The target is a response regulator from Betaproteobacteria.

Target sequence: MNLLFVEDDDDKAVRISEQIHKEFQTVTLVRSKSFDSALRNLVRNSKTIDGVILDMSMPNFDNSQEPPENFAGRDLLRQTKLRKIHKPTVVVTMLDLFGTPPAQLTLLELDQQLADEFAPSYLGIVYYSSAQESWKPALTDFIKKIQNYEDTDR

Starting nanobody, numbered sequentially like the target: DVQLVESGGGSVQAGGSLRLSCAASGKTFSSYVYGWFRQAPGKEREGVAAGNADGRLTYYADSVKGRFTVSLDNAENTVYLQMNSLKPEDTALYYCAAALYFDLDDFKPSDIDYWGQGTQVTVSS

A model of the two together, with the target as the first chain:
């Protein structure tokens, strides 16, 4: 199973990759660090990518000096929907609040918005913290859902 | 802990072929992305080709497309690089490499977790 891993933070990427390889023998990770890279991979390699692990915050381009876009992951899901690229997707984020007041979203509100807009391909959201371990079993469960999604060959 | 041992290097005339092999030891062969890097004298190590265990994911540098083929043998835990139509500019020390994840857009040595010792390929005109 080949997963596109969209993550620009190297320390988070290493920890997530280690957890996935610990729990899964048959998962290969392909990494993108930007919106542009992730979209190019999904368009060019859609037949070989079976699912997506997606951060909400990422730069638009590789090696960008501008701050990451806080809703870039949502924008990627919208672009894949427009292109009819239906890949099972789990969001893994270090943020529990999104945007700025008064239009700020909680983690739960973002999860509901993504579920409403992108089901059935959007599977859910995982809160990541380097100080906590609760993301590990949560991510493992979502990857098992991706494995079962691939078996249905949509 | 993954150990990578290359073989199959040597000297060949331009237009010739070589097949490099890389024996991988470890229990998680199918979880890693495997690739080949090369380093010519006075140059930096550069990515050549990469592939994964299911064979659906491949990468080739533009300089080797159509001439080189990466493949994996899951039963033997072995990575191959078939090199055809060899040119003098292909002369380099070739390294087998394994990574927990792989950035195909920025195929660079700093993302590699395990390296082999290298095997020399020399192409004479």
């Amino acid at each position: 199973m080949n997963l596109l891993f969209v993550e620009d933070d190297d320390d988070k990427a290493v920890r997530i990759s280690e957890q996935i390889h610990k729990e899964f023998q048959t998962v290969t990770l392909v990494r993108s660090k930007s919106f542009d890279s992730a979209l190019r991979n999904l368009v060019r390699n859609s037949k070989t990518i079976d699912g997506v692990i997606l951060d909400m915050s990422m730069p638009n381009f590789d090696n960008s000096q501008e701050p990451p876009e806080n809703f870039a992951g949502r924008d990627l899901l919208r672009q894949t929907k427009l292109r009819k690229i239906h890949k099972p997707t789990v969001v893994v984020t270090m943020l529990d609040l999104f945007g700025t007041p008064p239009a700020q979203l909680t983690l739960l509100e973002l999860d509901q918005q993504l579920a409403d807009e992108f089901a059935p391909s959007y599977l859910g959201i995982v809160y990541y913290s380097s100080a906590q371990e609760s993301w590990k079993p949560a991510l493992t469960d979502f990857i098992k859902k991706i494995q079962n999604y691939e078996d249905t060959d949509r | 802990d993954v150990q990578l041992v290359e073989s199959g290097g040597g000297s060949v005339q331009a237009g010739g072929s070589l097949r490099l092999s890389c024996a991988a030891s470890g229990k998680t062969f199918s979880s890693y992305v495997y690739g080949w890097f090369r380093q010519a004298p006075g140059k930096e190590r550069e990515g050549v080709a990469a592939g994964n265990a299911d064979g659906r994911l491949t990468y080739y540098a533009d300089s080797v497309k159509g001439r080189f083929t990466v493949s994996l043998d899951n039963a033997e835990n072995t990575v191959y690089l078939q090199m055809n139509s060899l040119k003098p500019e292909d002369t380099a020390l070739y390294y087998c490499a394994a990574a927990l994840y792989f950035d195909l857009d920025d195929f660079k040595p700093s993302d590699i977790d395990y390296w082999g010792q290298g095997t020399q390929v020399t192409v004479s005109s």

All structures and outcomes here are computed predictions, not measurements.

## Design 1

Lys27Arg/Asn52His/Asp111Glu likely makes the nanobody a far looser binder than the starting sequence. In CDR2, Asn52 had hydrogen-bonded to target Asn2 and rested against target Thr28, while binder Lys27 and Asp111 made little or no contact. A bulkier histidine may fit poorly there, but the variant has no reliable pose to confirm this.

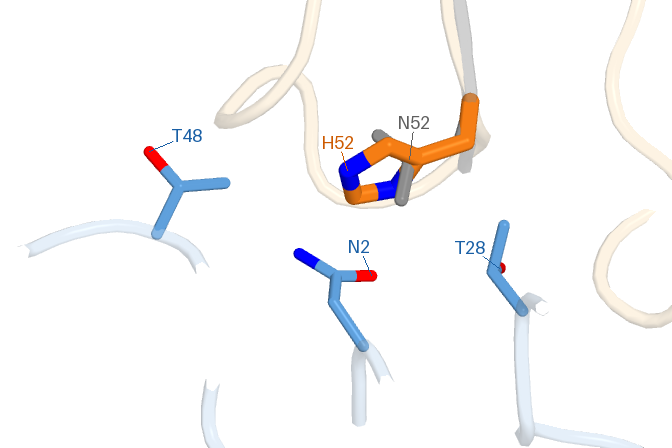
Asn52His near target Asn2, Thr28 and Thr48, with the old side chain gray, the new one orange and target residues blue. Dashes in these pictures mark polar contacts in a single prediction; only those that persist from model to model count as bonds in the text.

## Design 2

In the prediction, Leu100Ile appears to boost binding. In CDR3, Leu100 lay against target His21 and hydrogen-bonded to it through the backbone, whereas isoleucine only grazes target Ser17, His21 and Leu29. These contacts do not explain the gain. This design becomes the parent sequence.

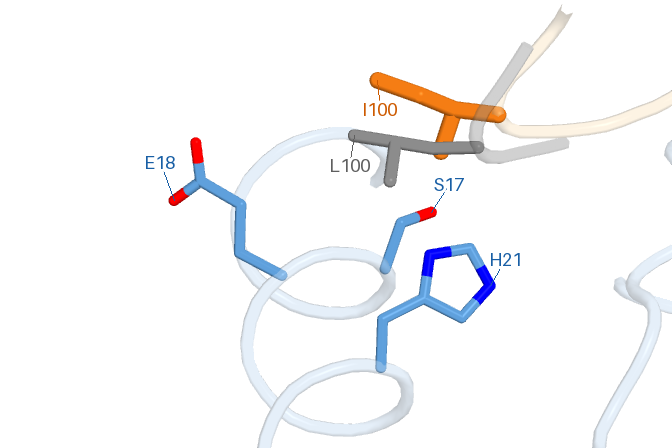
Leu100Ile beside target Ser17, Glu18 and His21.

## Design 3

With Asp54Pro/Tyr101Gln, predicted binding is far down against the parent sequence. Proline cannot keep Asp54's hydrogen bond to target Asn2, and glutamine lacks the ring that Tyr101 laid against target Leu29 and Arg31. Either loss could matter, and the variant cannot be placed with confidence.

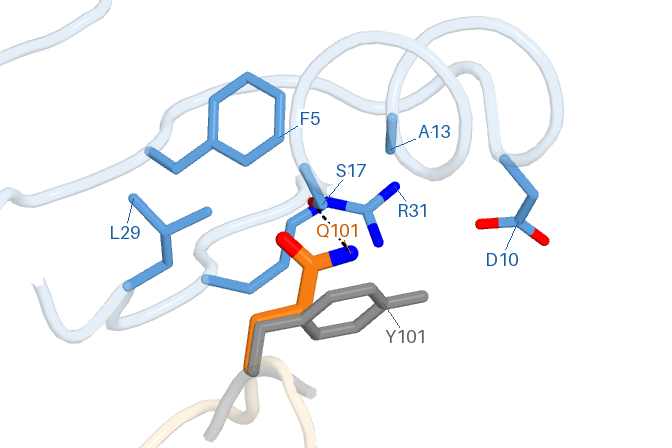
Tyr101Gln near target Ser17, Leu29 and Arg31.

## Design 4

Tyr101Trp/Phe102Leu likely gives a tighter binder. Trp101 keeps the tyrosine's contacts with target Leu29 and Arg31 and extends to the helix bearing Ala13, Val14 and Ser17. Binder Leu102 preserves the backbone pairing with target Leu29 and Arg31, and CDR2 gains contacts at target Lys47 and Thr48. The larger ring plausibly helps, though the swaps are not separated here. Both enter the parent sequence.

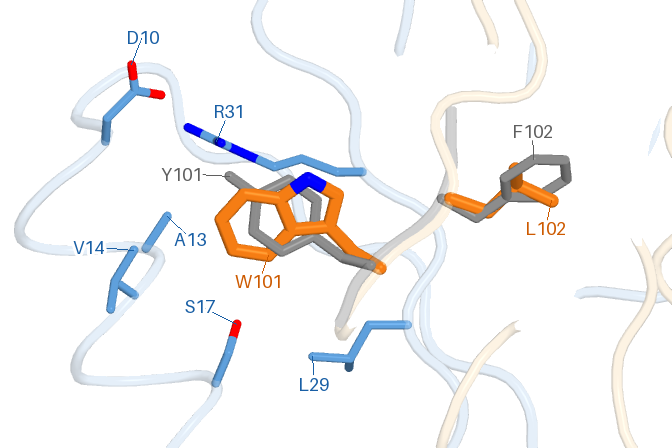
Tyr101Trp/Phe102Leu with target Ala13, Val14, Ser17, Leu29 and Arg31.

## Design 5

Ser30Thr/Ile100Leu/Leu102Ile appears to strengthen modelled binding. In CDR1, Thr30 hydrogen-bonds to the backbone of target Gln25, which serine only brushed in the parent sequence. Binder Ile102 keeps the backbone pairing and adds nonpolar contact with target Val30. The restored Leu100 lies against target Ser17 and His21, as isoleucine had come to do, but without its backbone hydrogen bond. No single swap can be credited, and this design becomes the parent sequence.

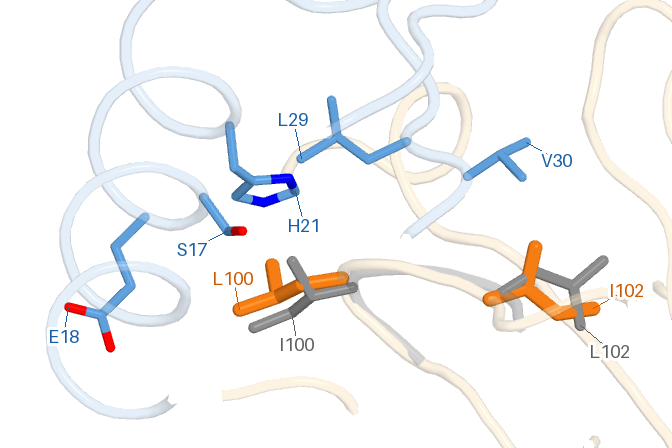
Ile100Leu/Leu102Ile near target Ser17, His21, Leu29 and Val30.

## Design 6

Ala53Ser leaves predicted binding about flat. Neither side chain at this CDR2 position makes lasting contact with the target, so the added hydroxyl presumably has nothing to engage. The parent sequence is kept.

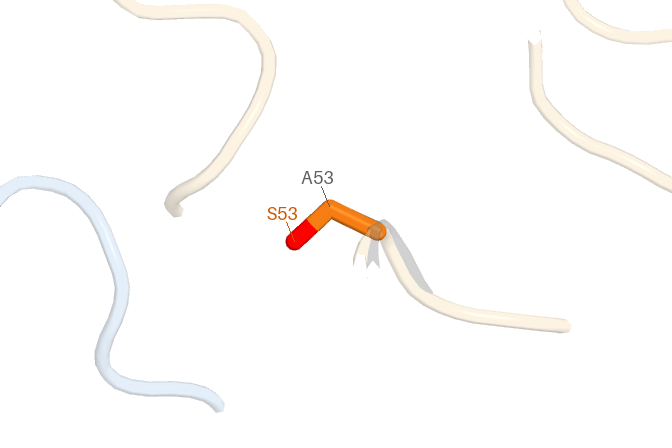
Ala53Ser, with no target residue close enough to be drawn.

## Design 7

Trp101Tyr likely makes the nanobody a looser binder. Tyrosine still covers target Leu29 and Arg31 and hydrogen-bonds to the latter, but no longer reaches Ala13, Val14 or Ser17. This lone swap suggests that spanning the target's helix and strand is worth more than the hydrogen bond. Trp101 stays.

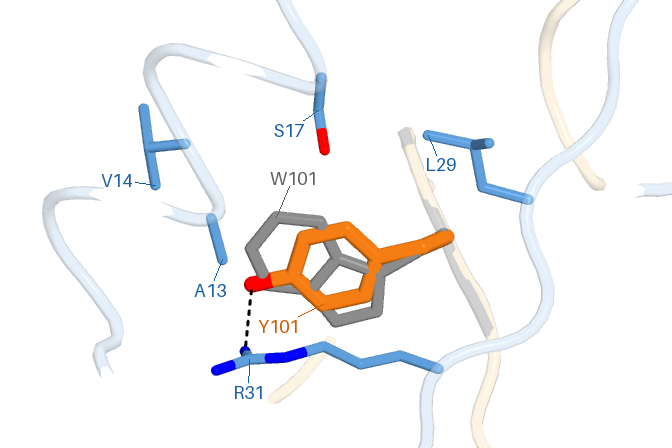
Trp101Tyr with target Ala13, Val14, Ser17, Leu29 and Arg31.

## Design 8

In the model, Trp101Gly/Ile102Trp appears to compromise binding severely. Gly101 gives up the indole's packing and scarcely meets target Arg31. Trp102 keeps the backbone pairing with target Arg31 but loses Leu29 and Val30. Binder Asp103 gains a salt bridge to target Arg40, yet the ring evidently cannot do the same work one position along.

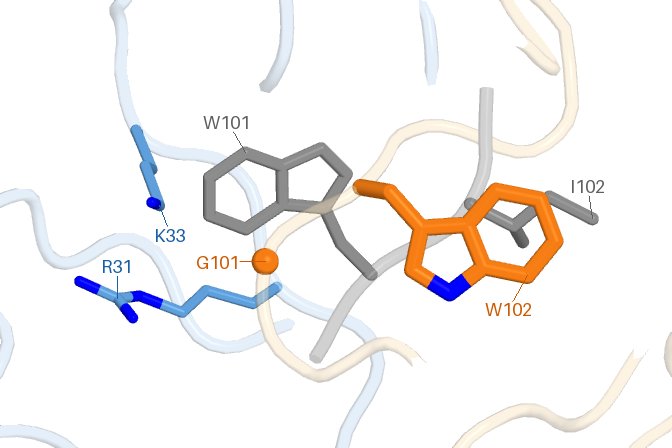
Trp101Gly/Ile102Trp near target Arg31 and Lys33, with the old binder laid onto the new pose.

## Design 9

With Tyr32Arg/Leu57Asp/Trp101Tyr, expected binding falls sharply, and no dependable pose emerges. The swaps remove Tyr32, which engaged target His21, put a charge where Leu57 met target Val30 and Thr48, and shrink the ring at 101. That last swap is unfavorable alone, and the others probably add to the cost.

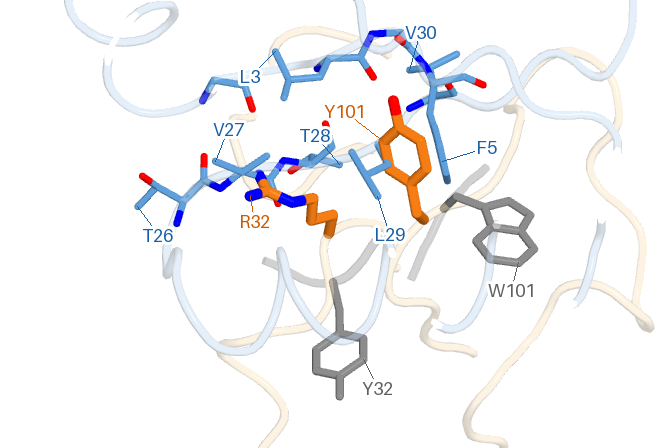
Trp101Tyr and Tyr32Arg near target Leu3 to Phe5 and Thr26 to Val30, with the variant laid onto the earlier design's pose.

## Design 10

Ser31Leu likely loosens binding. In CDR1, Ser31 hydrogen-bonded to target His21 and paired backbone to backbone with target Gln25. Leucine touches both and bonds to His21 through its backbone, but the Gln25 pairing is lost, as is binder Leu100's contact with target Ser17. A small polar side chain seems to suit this spot better.

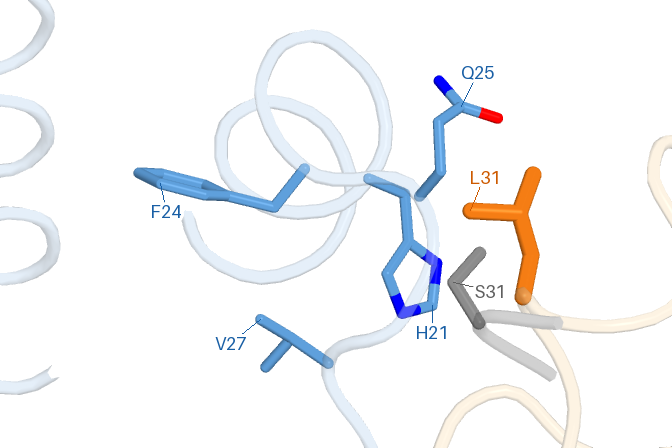
Ser31Leu among target His21, Phe24, Gln25 and Val27.

## Design 11

Leu100Val appears to be neutral for predicted binding. The shorter valine retains contact with target His21 and gives up Ser17, suggesting that this position tolerates aliphatic side chains of different sizes. The parent sequence keeps leucine.

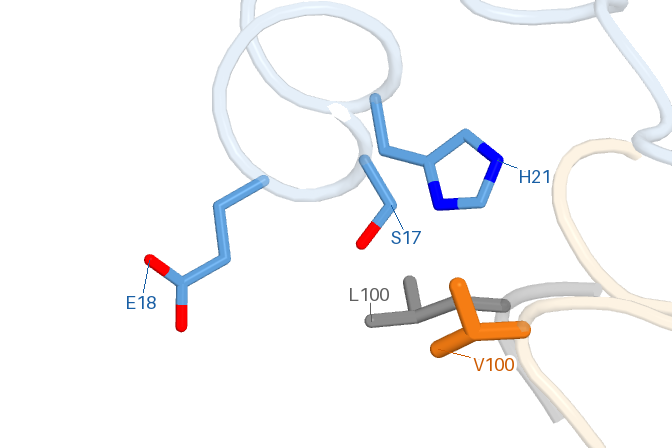
Leu100Val beside target Ser17, Glu18 and His21.

## Design 12

With Leu57Asn/Asp103Trp, computed binding is far down. Asparagine replaces the nonpolar side chain that met target Val30 and Thr48. Tryptophan removes a like charge near target Asp62 but adds considerable bulk. Without a trustworthy pose, the cost cannot be divided between them.

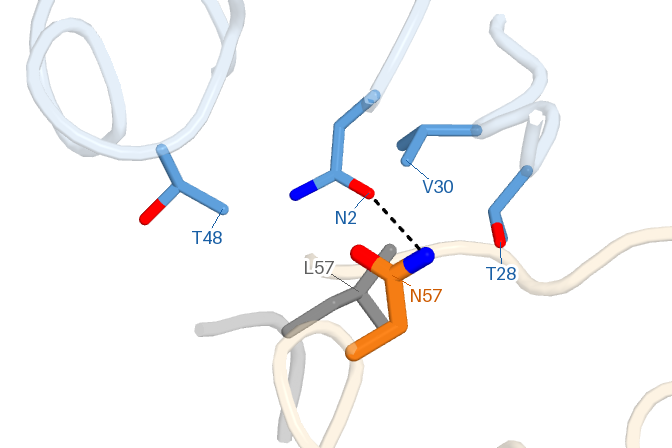
Leu57Asn near target Asn2, Thr28, Val30 and Thr48.

## Design 13

Tyr32Asn/Leu57Phe likely yields a much looser binder. Asn32 only skims target His21, losing the tyrosine's packing and hydrogen bond. Phe57 holds no stable contact where leucine met target Val30 and Thr48, so shape may matter there as well as hydrophobicity.

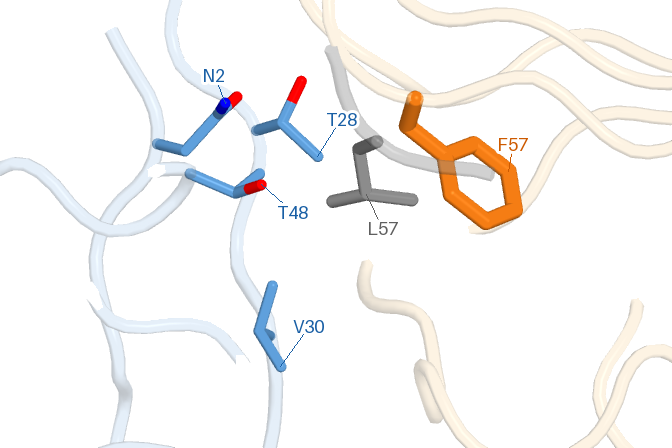
Leu57Phe near target Asn2, Thr28, Val30 and Thr48.

## Design 14

Thr30Ser/Leu57Asn/Asp105Tyr appears to weaken modelled binding greatly. Ser30 keeps the hydrogen bond to target Gln25. Asn57 trades nonpolar packing for hydrogen bonds to target Asn2 and Thr48, while neighboring binder Arg56 loses its bond to the target's Lys47 backbone. Tyr105 exchanges a salt bridge with target Arg40 for packing along Arg40, Asn41 and Arg44. The recurring loss of Leu57 is a plausible cause, though it is not isolated.

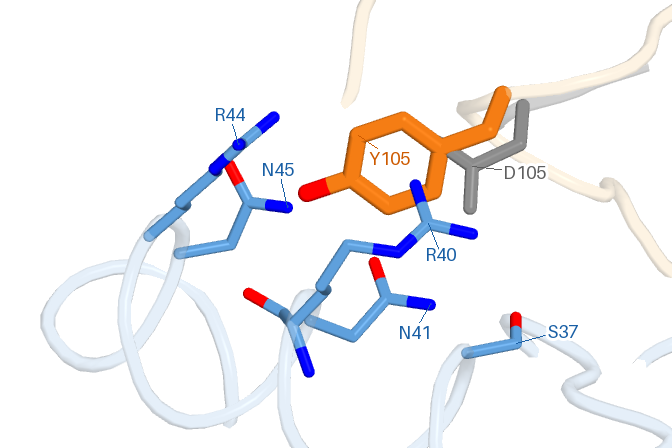
Asp105Tyr with target Arg40, Asn41 and Arg44.

## Design 15

With Tyr32Thr/Asp105Phe, predicted binding is about level with the parent sequence. Thr32 loses contact with target His21, and Phe105 replaces the salt bridge to target Arg40 with packing along Arg40, Asn41 and Arg44. Either both changes are mild or one offsets the other. Neither is carried forward.

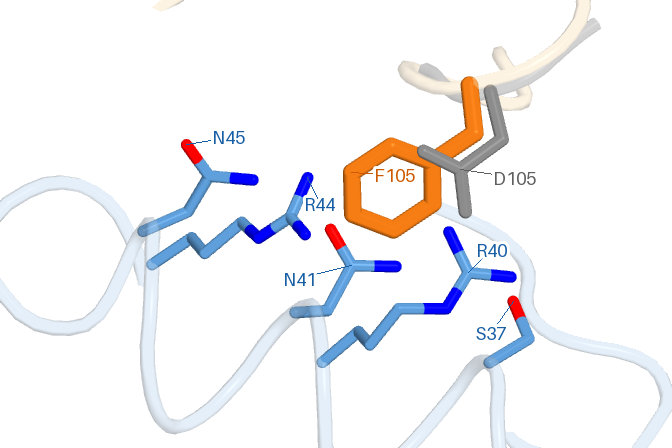
Asp105Phe with target Arg40, Asn41 and Arg44.

## Design 16

Arg56Tyr/Ile102Val likely makes a far looser binder. In CDR2, Arg56 formed a salt bridge with target Asp50 and hydrogen-bonded to the backbone of target Lys47 and Thr48. Uncharged tyrosine merely grazes target Asn2 and Thr48. Val102 retains isoleucine's contacts, so the arginine is the more probable source of the loss.

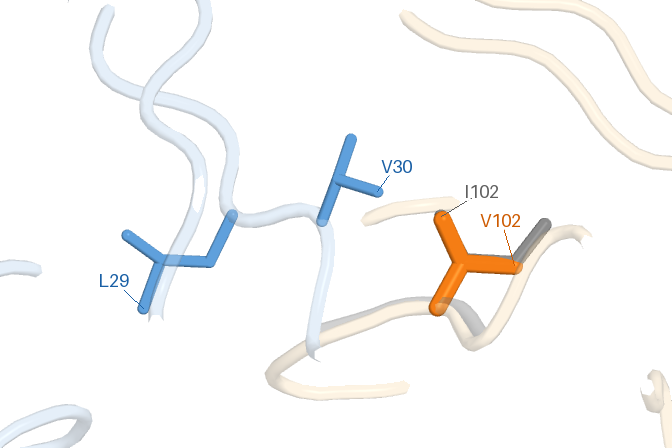
Ile102Val beside target Leu29 and Val30.

## Design 17

In the prediction, Tyr32His/Asn52Leu/Ile102Ala appears to compromise binding heavily. His32 leaves target His21, and Leu52 touches target Asn2, Thr28 and Val30 without asparagine's hydrogen bonds. Ala102 keeps the backbone pairing but no longer reaches target Val30, which binder Leu57 also loses. These losses may act together, and the parent sequence is kept.

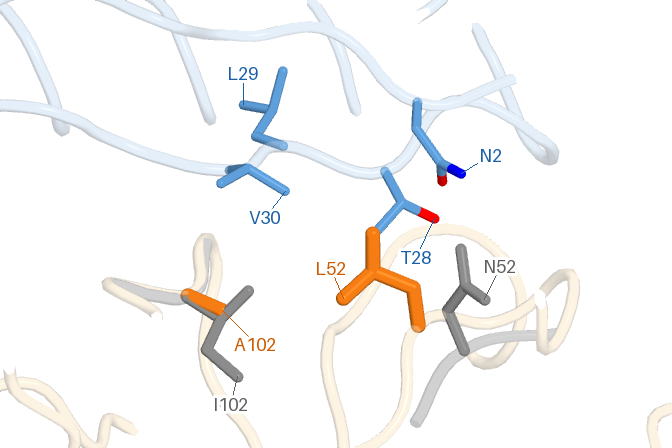
Ile102Ala and Asn52Leu with target Asn2, Thr28, Leu29 and Val30.

## What the predictions favor

Design 5 is the best overall, with a confidently modelled interface and far better predicted binding than the start. Its net changes are Ser30Thr/Tyr101Trp/Phe102Ile.

Final sequence: DVQLVESGGGSVQAGGSLRLSCAASGKTFTSYVYGWFRQAPGKEREGVAAGNADGRLTYYADSVKGRFTVSLDNAENTVYLQMNSLKPEDTALYYCAAALWIDLDDFKPSDIDYWGQGTQVTVSS

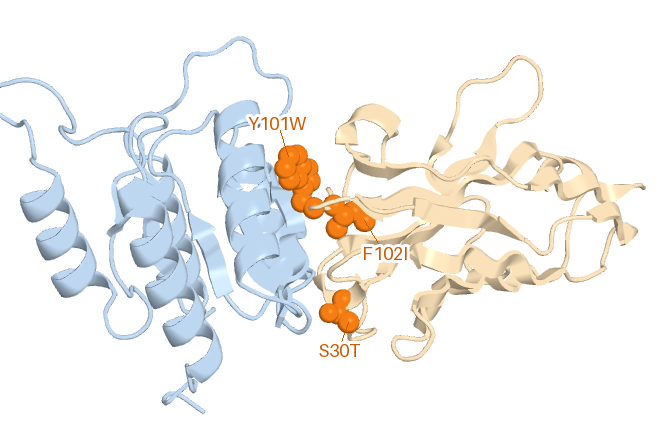
The final complex, with the target pale blue, the binder pale orange and side chains that differ from the start as orange spheres.

The predictions favor a CDR3 that pairs its backbone with the target strand at Leu29 and Arg31. Tryptophan at binder position 101 bridges that strand and the adjacent helix, isoleucine at 102 adds contact with target Val30, and position 100 accepts a range of aliphatic residues beside target His21.

In CDR1, the predictions favor serine at 31, near target His21 and Gln25, with Thr30 bonding to the Gln25 backbone. In CDR2, they favor Asn52 and Asp54 facing target Asn2, Arg56 facing target Asp50, and Leu57 against target Val30 and Thr48, although these residues were only replaced alongside other swaps. Binder position 53 tolerates serine, and positions 32 and 105 tolerate at least one joint change.

The clearest things to avoid are a smaller side chain at 101 and leucine's bulk at 31. Losing the hydrogen bonds at 52, the positive charge at 56 or the leucine at 57 also accompanies much weaker predicted binding.